User: A tyrosine sits among strand residues at a binding site on a bacterial GIY-YIG nuclease family protein. What suits this surface in a nanobody?

The target: MSWYIYIIRCKDNRLYTGITKDLERRVKEHNSGYGCRFTKYRTPVQLVHSEEVISRPEALKRELEIKSLRRVKKLELIG

The starting nanobody: QVQLVETGGGLVQAGGSLRLSCVASGGTSGINSMGWFRQAPGKERDFVAGIILRGGITYYQDSVKGRFTISRDNAKNTVYLQMNSLKPEDTAVYYCKANVFRRGSSASVEIVWGRGTLVTVSS

Predicted starting complex, target first:
């Protein structure tokens, strides 16, 4: 069972990082306004980066690493 | 060291098609995911399509859905972008990207970019 780390870009160009077992479902949840508070009023969102790992602990570690990046470094991940 | 080389760019009339190729070489066993980005004149580089290699999951920028298809050749470490129904606004330099996991370290990711290939769509 795979886990995914993802970055979505919001309509205001802010970035949100998360983890999920199902990328398609999670992006749809964000776009419906039920993803999280950060993205609720910033739809539509666009999936712009994803990585696959084999466990939740690995996904959580990578999520924290990405969230700790300054914006300049985070932008290097997505172009 | 992973290296990426894009080919297949060129000049095409609107409504036409092109297929871009991105060949990965070097220590390719750690490549987790790959994707295509593009940069139009005067604009920032923007996401086009992505693929997660192990599961084959693909995802697309909304403006290219139904027209562009990202795919891979499992045997050749090659990712393709099939671009159909091209429009002048698709004109850009297209870049291949790879996210590379180091063996034995799940928290380490190296980002590798190709040199780019120019696609020009004329009306």
């Amino acid at each position: 069972m795979s886990w995914y780390i993802y970055i979505i870009r919001c309509k205001d160009n802010r970035l949100y990082t998360g983890i999920t077992k199902d990328l398609e479902r999670r992006v749809k949840e964000h776009n419906s306004g039920y993803g999280c508070r950060f993205t609720k009023y910033r739809t539509p969102v666009q999936l712009v980066h994803s990585e696959e790992v084999i466990s939740r602990p690995e996904a959580l570690k990578r999520e924290l690493e990405i969230k700790s990046l300054r914006r300049v470094k985070k932008l290097e991940l997505i172009g | 060291q992973v290296q990426l080389v894009e080919t297949g760019g060129g000049l095409v009339q609107a409504g036409g098609s092109l297929r871009l190729s991105c060949v990965a070489s070097g220590g390719t066993s750690g490549i987790n995911s790959m994707g295509w980005f593009r940069q139009a004149p005067g604009k920032e580089r923007d996401f086009v399509a992505g693929i997660i290699l192990r599961g084959g999951i693909t995802y697309y920028q909304d403006s290219v859905k139904g027209r562009f298809t990202i795919s891979r050749d499992n045997a050749k470490n090659t990712v393709y972008l099939q671009m159909n129904s091209l429009k002048p606004e698709d004109t850009a330099v297209y870049y291949c990207k790879a996210n590379v996991f180091r063996r034995g370290s799940s928290a380490s990711v190296e980002i590798v970019w190709g040199r780019g290939t120019l696609v020009t769509v004329s009306s």

Expert: That is the target's Tyr4, which the nanobody's CDR2 covers along with Ser50 and Glu52. CDR3 reaches the target's helical Arg62 and Leu77. Numbering is sequential along each chain. All structures and binding outcomes here are computed, not measured.

User: What's the likely effect of mutating the nanobody's arginine 54 to aspartate and alanine 107 to arginine?

Expert: Likely a large loss in binding. Arg54 in CDR2 hydrogen-bonds to target Ser2 and forms a salt bridge with Glu52, while Ala107 in CDR3 only grazes the target. The variant has no reliable placement. Aspartate may repel Glu52, though neither mutation is tested alone.

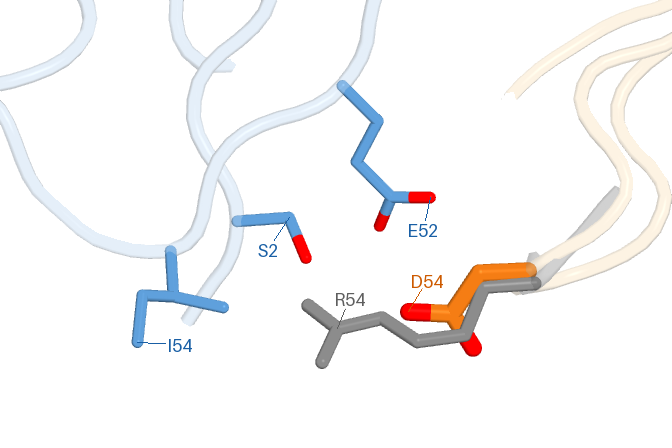
Arginine 54 to aspartate, overlaid on the earlier pose near Ser2 and Glu52, with the old side chain gray, the new orange and target residues blue. Here and below, any dashes link polar atoms that lie close in one sampled model; the text follows the consensus of the predictions, so the two can differ.

User: Do serine 106 to arginine and alanine 107 to isoleucine give the target a stronger partner?

Expert: No, a predicted equivalent, so the parent sequence stays. In CDR3, Ile107 gains packing against target Glu58, which Ser106 only brushed, but Arg106 finds no lasting partner.

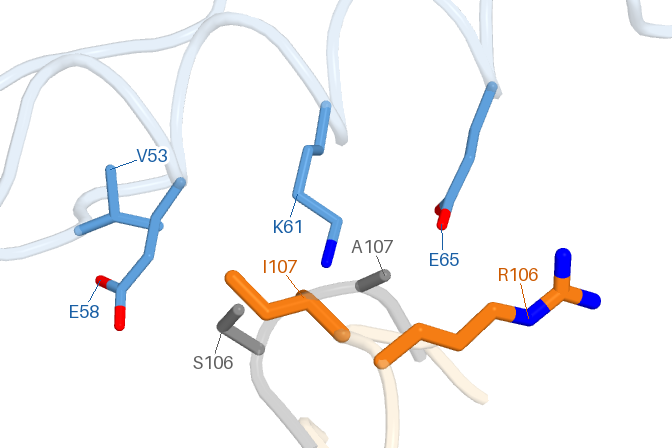
Serine 106 to arginine and alanine 107 to isoleucine, near target Glu58, Lys61 and Glu65.

User: What verdict would you give isoleucine 52 to leucine?

Expert: Favourable; predicted binding goes up, and Leu52 joins the parent sequence. This CDR2 residue keeps target Tyr4 and Ser50 and trades Glu52 for Glu51, while the binder's Gly55 backbone gains a hydrogen bond to Glu52. Leucine's different branching may fit better.

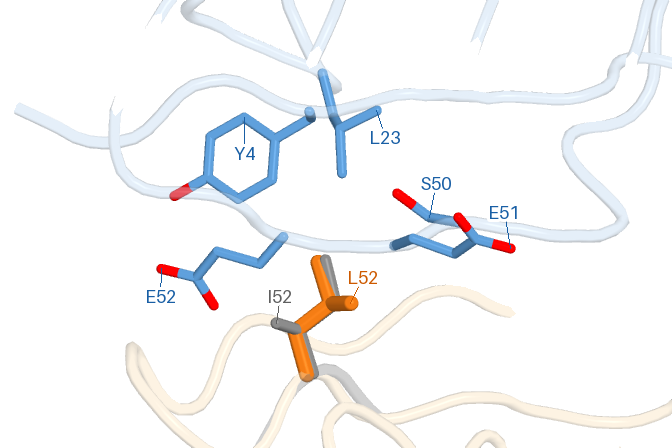
Isoleucine 52 to leucine, beside target Tyr4, Ser50 and Glu51.

User: Does leucine 52 to asparagine make the binder stick better?

Expert: No, predicted binding is far worse. Leucine's packing gives way to no dependable pose, suggesting that a polar amide is a poor substitute beside the target's Tyr4 ring.

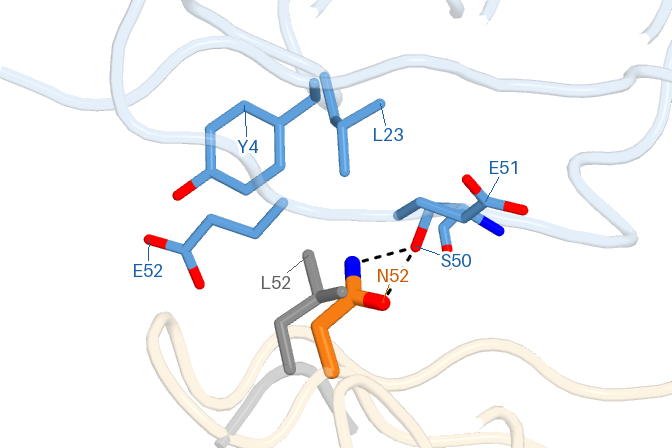
Leucine 52 to asparagine, beside target Tyr4 and Ser50.

User: What's the likely effect of leucine 52 to glycine?

Expert: Likely a loss in binding. Without a side chain, the residue merely grazes target Glu52. The nanobody shifts, gaining a salt bridge from its Glu44 to target Arg9 but losing its Ser33 hydrogen bond to the Ser50 backbone.

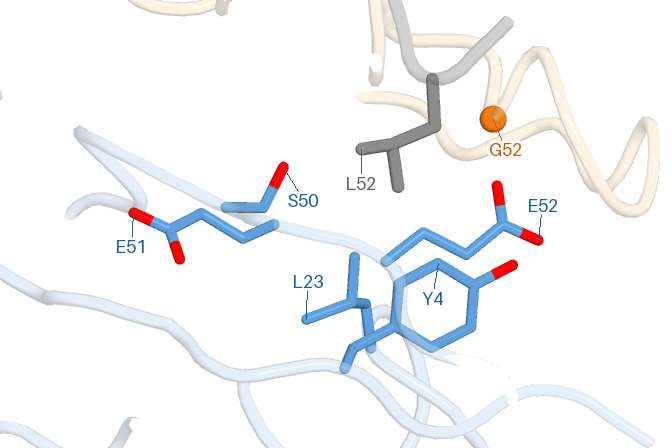
Leucine 52 to glycine, beside target Tyr4 and Glu52.

User: Do glycine 55 to arginine and valine 109 to tryptophan make a stronger partner?

Expert: Yes, a stronger one is predicted, and both carry forward. Arg55 replaces a backbone hydrogen bond to target Glu52 with a salt bridge and also bonds to Ser2. In CDR3, the broad Trp109 ring keeps target Arg62 and takes over Glu51 and Val53 from the binder's Phe101. Either mutation could supply the gain.

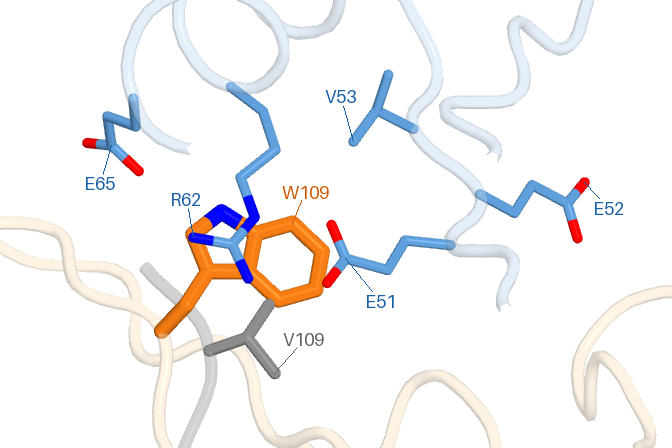
Valine 109 to tryptophan, near target Glu51, Val53 and Arg62.

User: What's your verdict on leucine 52 to phenylalanine with tryptophan 109 to valine?

Expert: Neutral; computed binding is flat, and neither is kept. Phe52 adds target Leu23 and Glu52 in a shifted pose, while Val109 only skims the surface tryptophan covered. A gain and a loss may cancel.

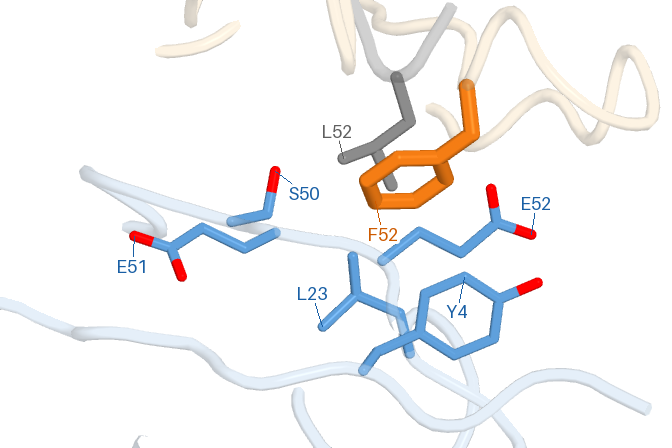
Leucine 52 to phenylalanine, near target Tyr4, Leu23 and Glu52.

User: Do isoleucine 57 to threonine and isoleucine 111 to valine improve binding?

Expert: No, this step worsens predicted binding. Thr57 in CDR2 largely gives up packing on target Tyr4, and Val111 in CDR3 keeps Leu77 but loses Glu76. The binder's Arg55 also loses its bond to Ser2. Either smaller side chain could be responsible.

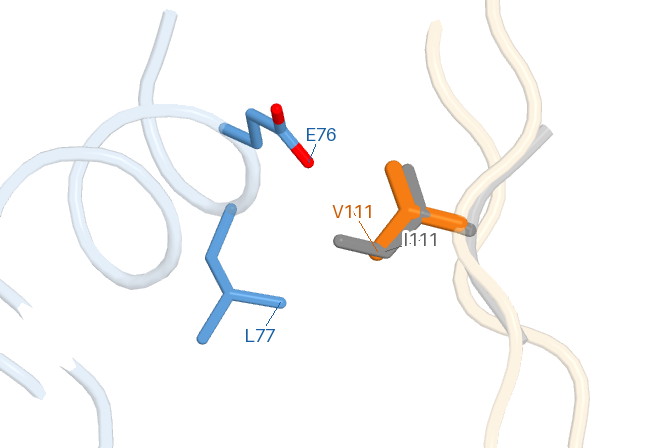
Isoleucine 111 to valine, beside target Glu76 and Leu77.

User: What should I expect from asparagine 99 to aspartate with isoleucine 111 to phenylalanine?

Expert: A large predicted loss, with no trustworthy pose. Asn99 in CDR3 lies lightly against target His49 and Glu51, and Ile111 rests on Glu76 and Leu77. Repulsion from Glu51 and crowding by the ring are both plausible.

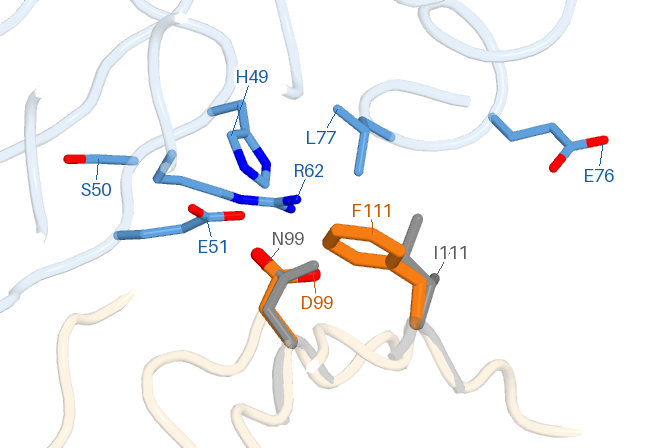
Asparagine 99 to aspartate and isoleucine 111 to phenylalanine, overlaid on the earlier pose near target Glu51 and Leu77.

User: Would leucine 52 to arginine with isoleucine 111 to valine make a stronger partner?

Expert: No, a far weaker one is predicted, without a settled pose. Valine trims the side chain facing target Leu77, but I suspect the charge replacing leucine against Tyr4, given how asparagine fares there.

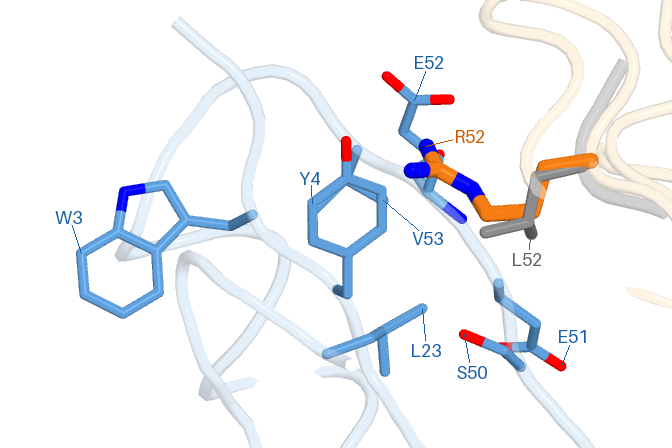
Leucine 52 to arginine, overlaid on the earlier pose near target Tyr4 and Leu23.

User: How would you judge arginine 55 to proline with tryptophan 109 to proline?

Expert: Very unfavourable; modelled binding drops sharply. The nanobody sits differently, with Pro55 on target Leu23 and Pro109 on Leu77. The arginine's salt bridge and tryptophan's packing vanish, and proline may also distort both loops.

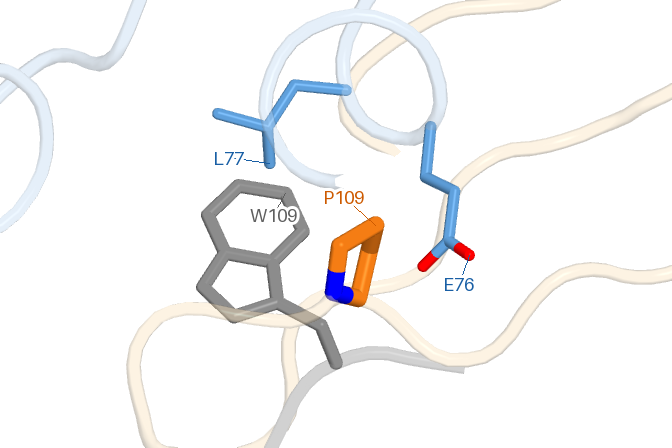
Tryptophan 109 to proline near target Glu76 and Leu77, with the old binder overlaid on the new pose.

User: Do asparagine 32 to tyrosine and isoleucine 111 to valine help it stick?

Expert: No, expected binding is much worse, and no convincing pose emerges. Asn32 in CDR1 hydrogen-bonds to the target's Glu52 backbone, where a bulky tyrosine may not fit. Valine's share of the loss is unresolved.

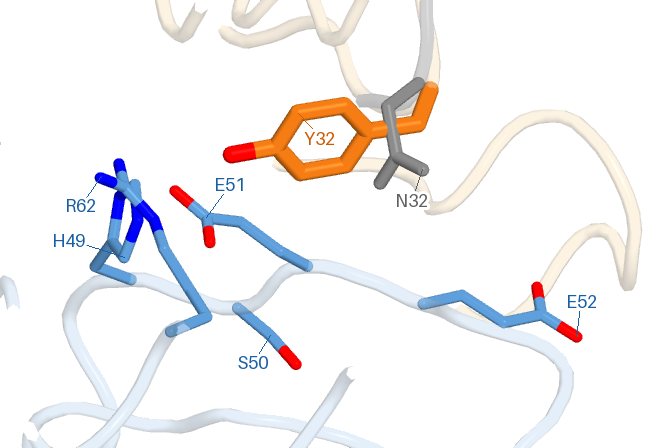
Asparagine 32 to tyrosine, overlaid on the earlier pose near target Glu51 and Glu52.

User: What's the likely effect of asparagine 99 to arginine?

Expert: Likely a large loss in binding, with the placement uncertain. Asparagine only brushes target His49, Ser50, Glu51 and Leu77, yet variants carrying either charge here fare badly. The spot may need something small and neutral.

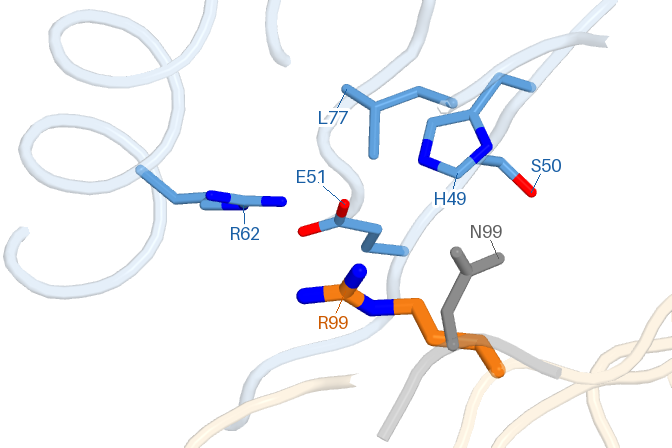
Asparagine 99 to arginine, near target His49, Glu51 and Leu77.

User: Does leucine 52 to phenylalanine with isoleucine 111 to valine give a stronger partner?

Expert: Yes, predicted binding is stronger, and both enter the parent sequence. Phe52 keeps leucine's contacts and adds target Leu23 and Glu52, while Val111 retains only Leu77. The binder's Phe37 moves from target Ile78 and Gly79 to Val48, and its Glu44 pairs with Arg9. The wider ring may pay off with Trp109 present, though this step doesn't isolate it.

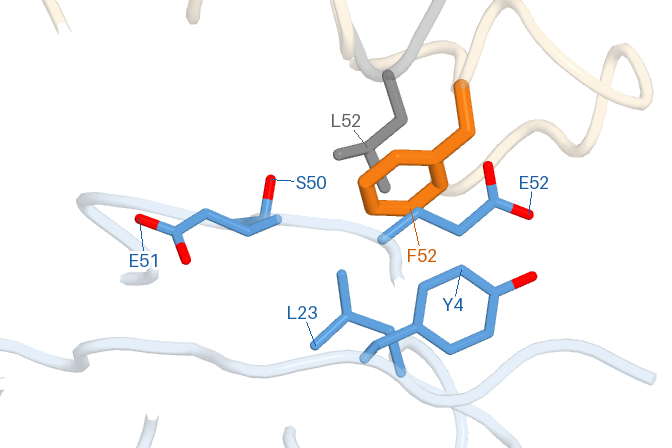
Leucine 52 to phenylalanine, among target Tyr4, Leu23 and Ser50.

User: What verdict would you give phenylalanine 52 to threonine with tyrosine 59 to threonine?

Expert: Unfavourable; predicted binding falls steeply. Thr52 keeps target Tyr4 and hydrogen-bonds to Glu52, but covers much less. Tyr59 in CDR2 meets target Leu23, Glu24, Leu47 and Ser50, whereas Thr59 holds only Leu47. Lost aromatic packing probably matters.

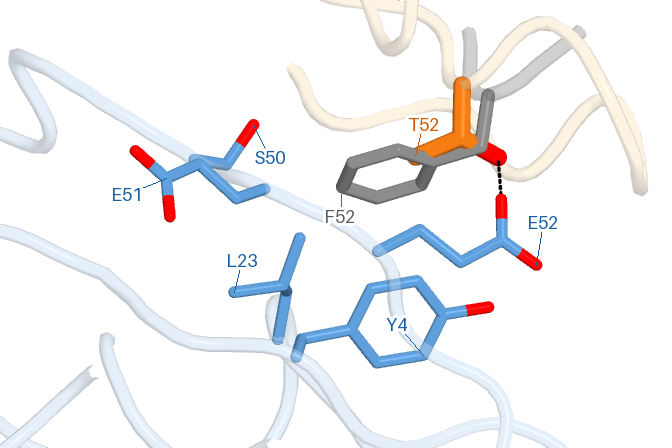
Phenylalanine 52 to threonine, near target Tyr4 and Glu52.

User: Does isoleucine 57 to methionine make the binder stick better?

Expert: No, computed binding is far worse. Methionine rests against target Tyr4, which isoleucine now hardly reaches, so the contacts don't explain the loss.

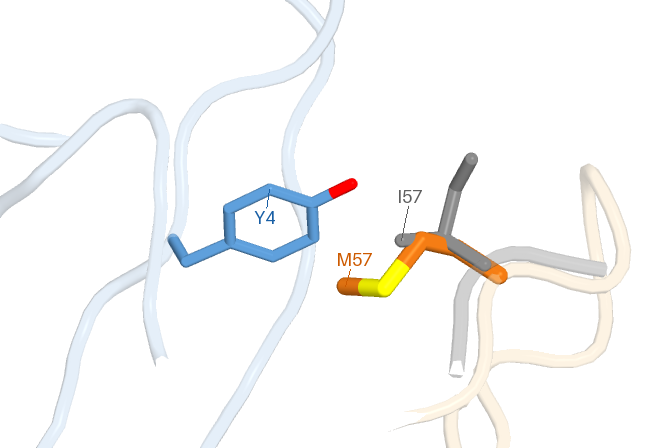
Isoleucine 57 to methionine, beside target Tyr4.

User: What's the likely effect of arginine 55 to tyrosine?

Expert: A large predicted loss. Tyrosine loses the hydrogen bond to target Ser2, and the binder's neighbouring Arg54 loses both Ser2 and its Glu52 salt bridge. The ring seems to disrupt this polar cluster.

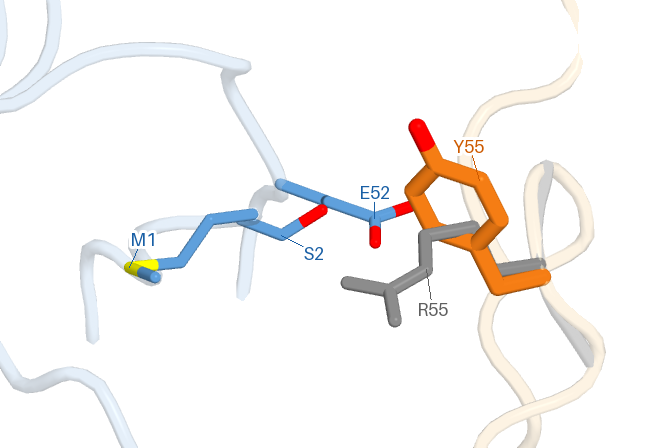
Arginine 55 to tyrosine, near target Met1, Ser2 and Glu52.

User: Which design comes out best?

Expert: The one carrying Phe52, Arg55, Trp109 and Val111, which has a confidently modelled interface and is predicted to bind far better than the start.

Its sequence: QVQLVETGGGLVQAGGSLRLSCVASGGTSGINSMGWFRQAPGKERDFVAGIFLRRGITYYQDSVKGRFTISRDNAKNTVYLQMNSLKPEDTAVYYCKANVFRRGSSASWEVVWGRGTLVTVSS

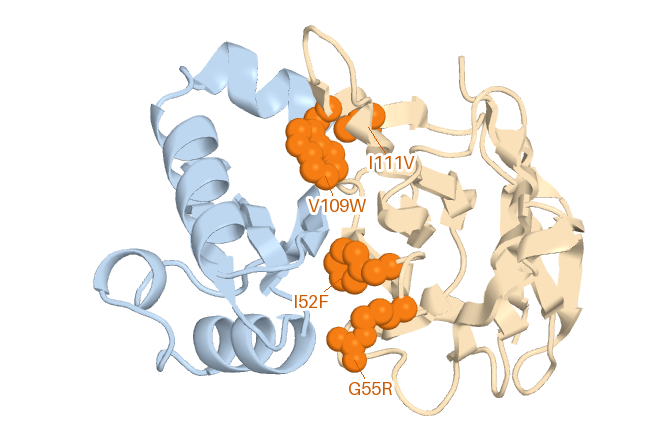
The final complex, with the target pale blue, the binder pale orange and the mutated side chains as orange spheres.

User: So what does this target want from a binder?

Expert: The predictions favour a large hydrophobic side chain at binder position 52, against target Tyr4, Leu23 and Ser50, with the binder's Tyr59 and Ile57 preserved nearby. They favour arginines at 54 and 55 facing target Ser2 and Glu52, tryptophan at 109 across Glu51 and Arg62, and a modest aliphatic residue at 111 on Leu77. The binder's small, neutral Asn32, Ser33 and Asn99 hydrogen-bond to the target's strand backbone.

They disfavour polar residues or glycine at 52, tyrosine at 55, methionine at 57 and arginine at 99. Paired mutations also caution, less firmly, against acids at 54 or 99, aromatic rings at 32 or 111, threonine at 57 or 59, and prolines at 55 and 109.